# Side-chain changes in a nanobody against a Bradyrhizobium DUF2188 protein

Target, a DUF2188 domain-containing protein from Bradyrhizobium: MAEITHFIALSYDRTDGELVPGRQSKCASPAAAIEHAKHLWKTFGHAGAAAIVRTGHPETKTTVLRTYGMVPNDLKQEPPPAPPFQ

Starting nanobody: QVQLVESGGGLVQAGGSLRLSCAASGYTSSIIGTGWYRQAPGKERELVAGINSSGSDTYYADSVKGRFTISRDNAKNTVYLQMNSLKPEDTAVYYCAARTSRSSRKIYWGQGTQVTVSS

Modelled complex:
Amino acid sequence: MAEITHFIALSYDRTDGELVPGRQSKCASPAAAIEHAKHLWKTFGHAGAAAIVRTGHPETKTTVLRTYGMVPNDLKQEPPPAPPFQ
Amino acid sequence: QVQLVESGGGLVQAGGSLRLSCAASGYTSSIIGTGWYRQAPGKERELVAGINSSGSDTYYADSVKGRFTISRDNAKNTVYLQMNSLKPEDTAVYYCAARTSRSSRKIYWGQGTQVTVSS
């Protein structure tokens, strides 16, 4: 059983009072995910952002590296798929 | 209400350069951040570079650091992406995107401009 590791930057935006996840961005390293998440929040103006590591196969484990701004209380729960570009 | 129009794409040989422009119109003073995304066939759209409204913060994806430079001219409501040392893997449709509020998920997208880098 091969374990798969992904470094991910996530954005979050508030819609109708609810904090909704945006697109996931796969990154090459933990540092790249942290930098990407920082700029999703700081530069691109998302309400919040998180850098995470997901490992495992088939079940995933989520480790939170860094958060910026407003993020959900339970980031370790796998979010639903992001909607397509609109 | 913001409209974005990209220009400057084209065909270029590897090692060459292109400059993309993203001209904004409408309520442009409301823009808080602008980014360039790209999408190659069969791949997900990815953020390449970003800049905030003052120009004080910039972001580059690792794959383009040192080769691409994002800048802005607020008098012209235009954001530029200078792309140097282009590689075939930079081939994609490049999209400009803008956000106007931290309290909204709305992203304003341009129509896209094709960049093709031949080997």

The site comprises a target helix spanning E35 to F44, the loop residues G45 and H46, and neighbouring strands and loops, including D13. Numbering is sequential along each chain, and all changes are in the nanobody. Every structure and binding outcome here is a model's prediction, not a measurement.

## R to D at position 102

Predicted binding is weaker than for the starting design. In CDR3, R102 hydrogen-bonds to the backbone of target W41 and H46. Aspartate is shorter and cannot donate such bonds, which may explain why the variant finds no reliable pose.

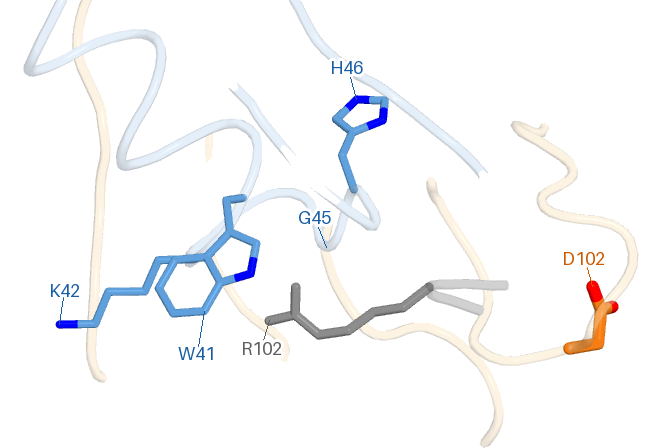
R to D at 102, overlaid on the earlier pose near W41, G45 and H46 (old side chain gray, new orange, target residues blue). These views use one predicted model apiece and draw its polar contacts as dashes; the discussion ignores those that don't recur across predictions.

## S to T at position 101 and S to G at position 104

This pair weakens predicted binding. The CDR3 serines only graze the target, S101 at G45 and S104 at D13 and R14. Such faint contacts do not explain the variant's uncertain placement.

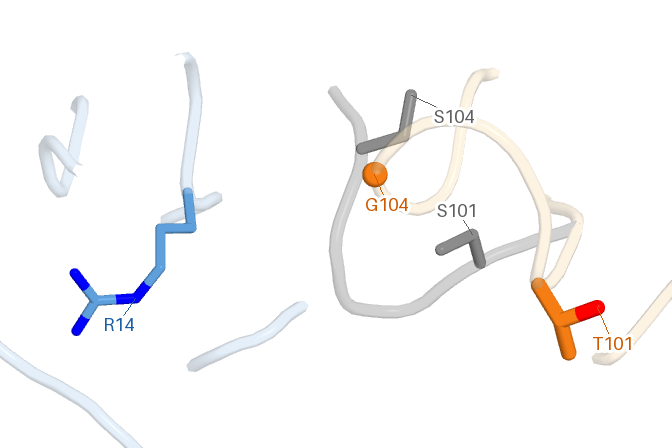
S to T at 101 and S to G at 104, overlaid on the earlier pose near target R14.

## I to F at position 107

The variant is predicted to bind more weakly. I107, in CDR3, has no consistent target contact to lose, so it is unclear why phenylalanine leaves the pose unsettled.

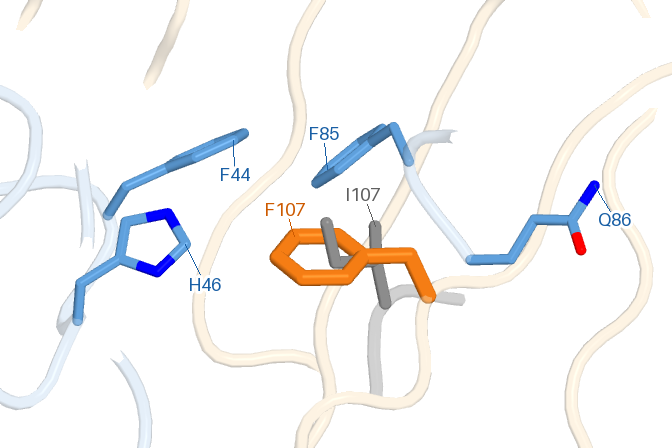
I to F at 107, with target F44, H46, F85 and Q86.

## G to L at position 33

Predicted binding weakens, and the starting design remains the current lead. G33, in CDR1, brushes target T43 and F44. The leucine variant has no dependable pose, perhaps because there is little room for a side chain.

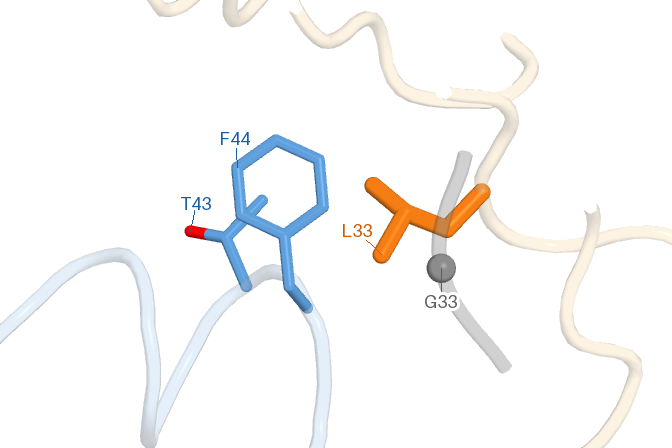
G to L at 33, beside target T43 and F44.

## D to S at position 57 and S to D at position 104

Together these give stronger predicted binding and become the current lead. In CDR2, D57's salt bridge with target K42 gives way to serine packing and hydrogen bonding with T43, while D104 merely skims target D13. The salt bridge appears dispensable, though neither change can be credited separately.

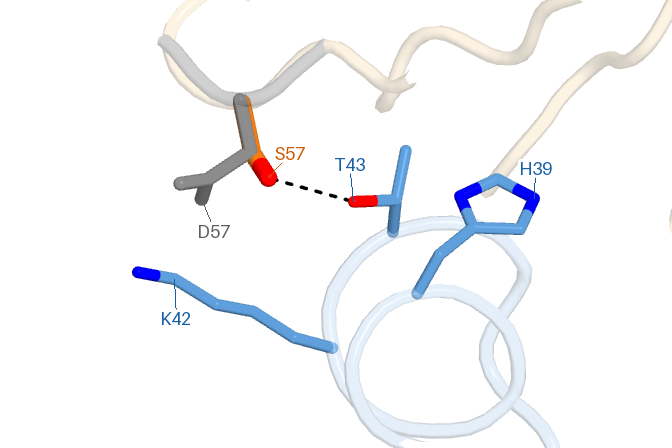
D to S at 57, with target H39, K42 and T43.

## Y to V at position 59

Predicted binding is much stronger, and the change is kept. Y59, in CDR2, lay against target E35, H36 and H39, hydrogen-bonding to H36. Valine instead packs against K38, H39 and K42 in a shifted pose.

Nanobody Y37 now hydrogen-bonds to target H36, and nanobody I32 moves from target G45 to F44. The hydrogen bonds from S57 to target T43 and from R102 to target W41 disappear. A compact side chain plausibly lets the framework settle better against the helix.

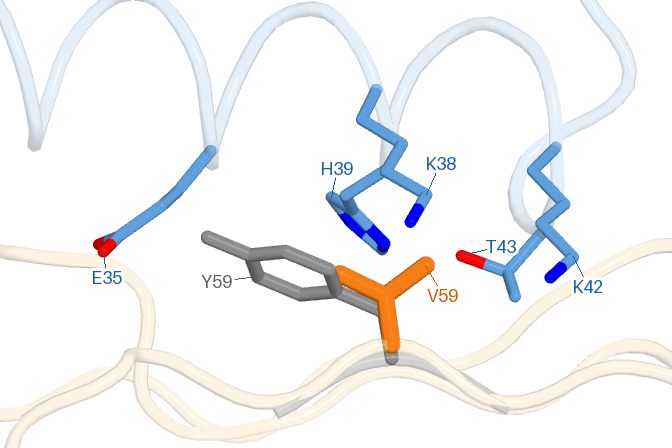
Y to V at 59 near target K38, H39 and K42, with the old binder overlaid on the new pose.

## I to H at position 32 and V to W at position 59

Much weaker predicted binding follows, with no credible pose. The variant replaces both I32, against target F44, and V59, against the helix. Tryptophan's bulk is a likely problem, although the more polar histidine may contribute.

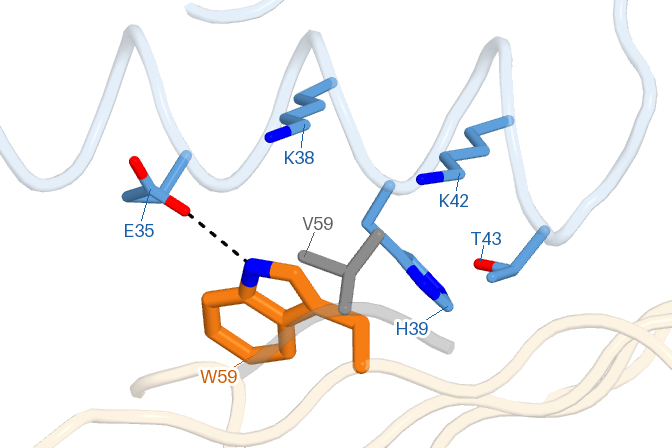
V to W at 59, with target K38, H39 and K42.

## T to V at position 100 and I to Y at position 107

This combination strengthens predicted binding and becomes the current lead. CDR3 position 100 makes no lasting contact before or after. I107 had come to rest against target F44; tyrosine adds packing with H46 and Q86 and a hydrogen bond to H46, while nanobody I32 loses F44. A ring bearing a hydroxyl seems suited to this partly aromatic, partly polar patch, but a contribution from valine cannot be excluded.

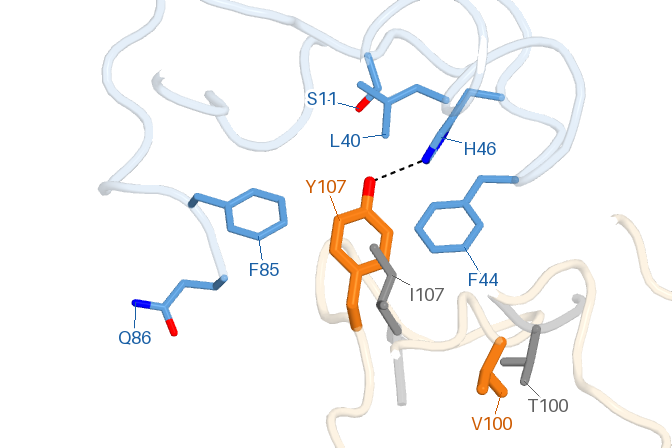
I to Y at 107 and T to V at 100, with target F44, H46 and Q86.

## N to R at position 52 and Y to H at position 107

Binding is predicted to be weaker. In CDR2, arginine retains N52's contact with target T43 and adds a hydrogen bond to the K42 backbone. H107 keeps the packing on target F44 and the bond to H46, but no longer packs against H46 or Q86, a loss that may outweigh the gain.

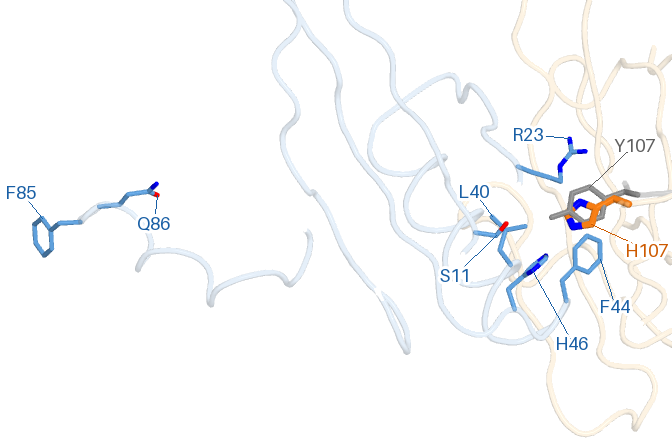
Y to H at 107, with target F44, H46 and Q86.

## T to F at position 34 and G to W at position 35

Predicted binding becomes far weaker. Both original CDR1 residues lightly touch target H39 and F44. Large rings could crowd the helix or disturb the nanobody's fold, and no convincing pose emerges.

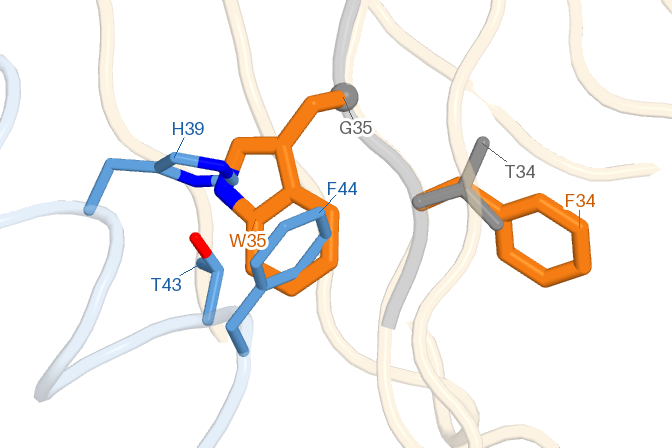
T to F at 34 and G to W at 35, overlaid on the earlier pose near target H39 and F44.

## V to K at position 59 and R to Y at position 105

The prediction is for much weaker binding, without a reliable pose. V59 sits against target K38 and K42, where another lysine might be repelled. R105, in CDR3, bonds to target R23 through its backbone, so the effect of replacing its side chain is less obvious.

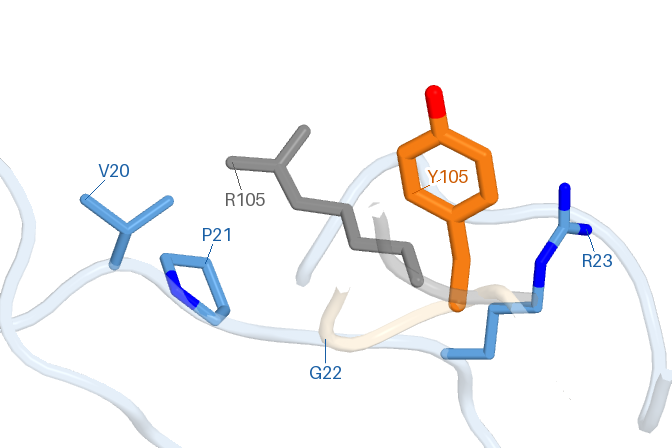
R to Y at 105, overlaid on the earlier pose near target G22 and R23.

## R to Y at position 105 and Y to F at position 107

This variant has far weaker predicted binding. Y105 preserves the backbone bond to target R23 and adds contact with G22. F107 packs against target R23, L40 and F44 but loses H46 and Q86. The missing hydroxyl is a plausible cause, though position 105 may share responsibility.

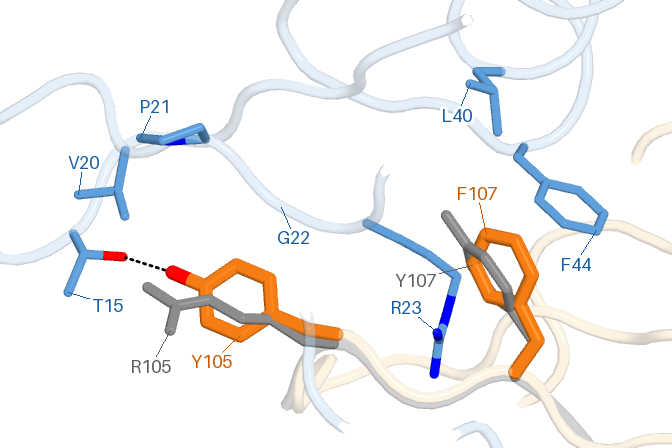
R to Y at 105 and Y to F at 107, with target G22, R23, L40 and F44.

## Y to T at position 107

Threonine makes predicted binding weaker. It still meets target F44 but seems too short to reach H46 and Q86. A new contact between nanobody D62 and target E35 apparently does not compensate.

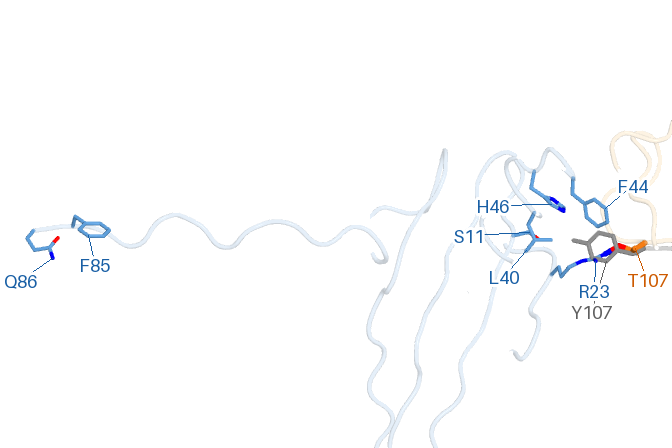
Y to T at 107, with target F44, H46 and Q86.

## G to N at position 50 and Y to H at position 107

Predicted binding is considerably weaker, and the pose is uncertain. G50, in CDR2, just reaches target H39 and T43, so asparagine may crowd them. Losing tyrosine's contacts with target F44, H46 and Q86 could equally account for the result.

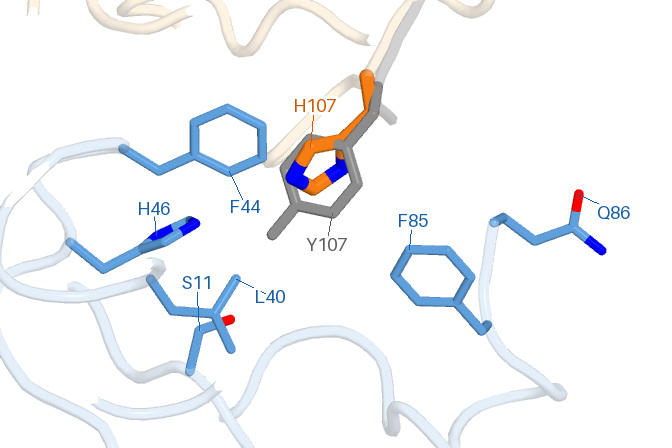
G to N at 50 accompanies Y to H at 107, the change shown overlaid on the earlier pose near target F44 and H46.

## N to E at position 52

Glutamate leaves predicted binding much weaker, with no trustworthy pose. N52 rests against target T43 near the helix's end. Negative charge may be unwelcome near the backbone carbonyls there, to which arginine could donate a hydrogen bond.

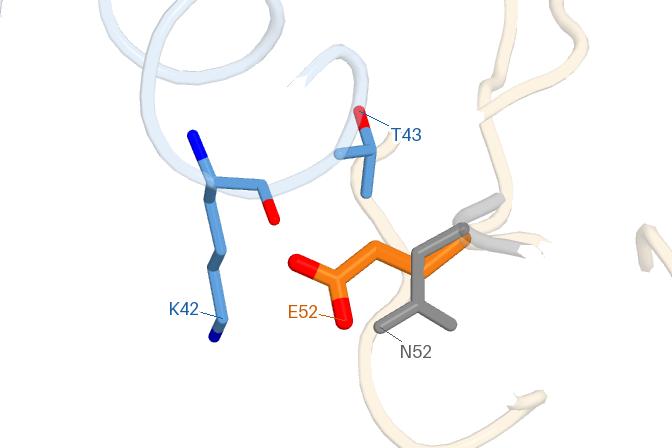
N to E at 52, overlaid on the earlier pose beside target K42 and T43.

## V to Y at position 59

Restoring tyrosine makes predicted binding far weaker. It keeps target H39 but loses K38 and K42, and nanobody L47 loses target H36. This supports the inference that bulk here hinders a close fit to the helix.

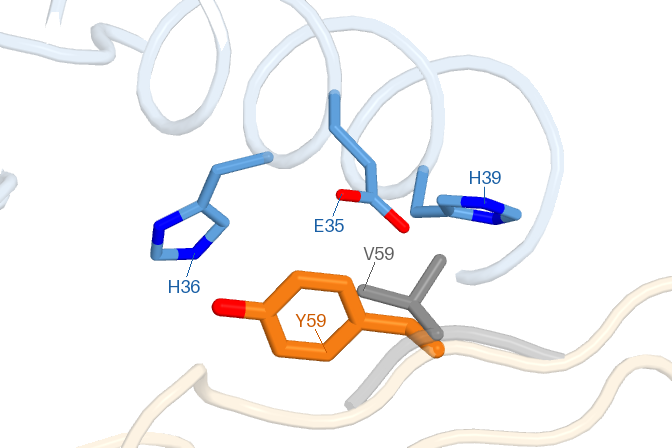
V to Y at 59 near target E35, H36 and H39, with the old binder overlaid on the new pose.

## Y to H at position 107

On its own, histidine gives much weaker predicted binding and no settled pose. Its smaller ring probably cannot span target F44, H46 and Q86 as tyrosine does. The setback was milder alongside R52, hinting that arginine partly compensated.

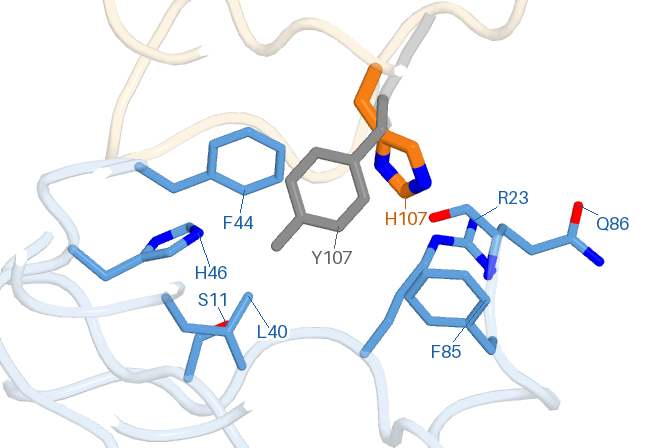
Y to H at 107, with target F44, H46, F85 and Q86.

## What the target asks of a binder

The best design carries S57, V59, V100, D104 and Y107. It has a confidently modelled interface and much stronger predicted binding than the start.

Final nanobody: QVQLVESGGGLVQAGGSLRLSCAASGYTSSIIGTGWYRQAPGKERELVAGINSSGSSTVYADSVKGRFTISRDNAKNTVYLQMNSLKPEDTAVYYCAARVSRSDRKYYWGQGTQVTVSS

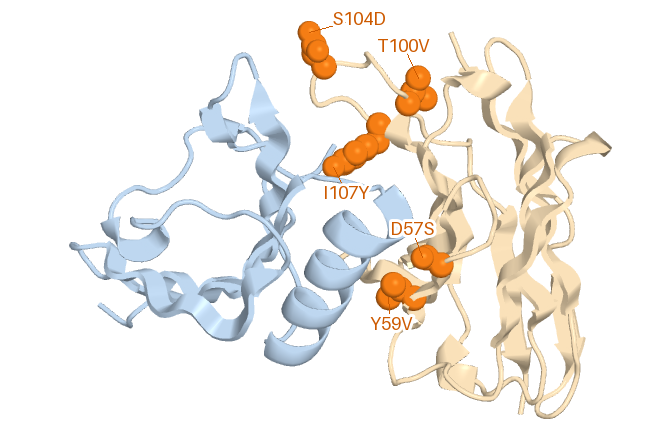
The final complex, with the target pale blue, the nanobody pale orange and changed side chains as orange spheres.

The predictions favor a compact, nonpolar residue at nanobody position 59, against target K38, H39 and K42, and tyrosine at 107, spanning target F44, H46 and Q86. Several unvaried residues support these. Nanobody R99 forms a salt bridge with target D13 and bonds to the backbone of F44 and G45. In the framework, Y37 and L47 engage target H36 and H39, W109 packs against target F85 and Q86, and E44 pairs with target K26.

The predictions disfavor tyrosine at nanobody position 59, threonine or histidine in place of Y107, glutamate at 52, aspartate at 102 and leucine at 33. Paired changes also suggest, less firmly, keeping positions 34, 35 and 50 small and avoiding tryptophan or lysine at 59.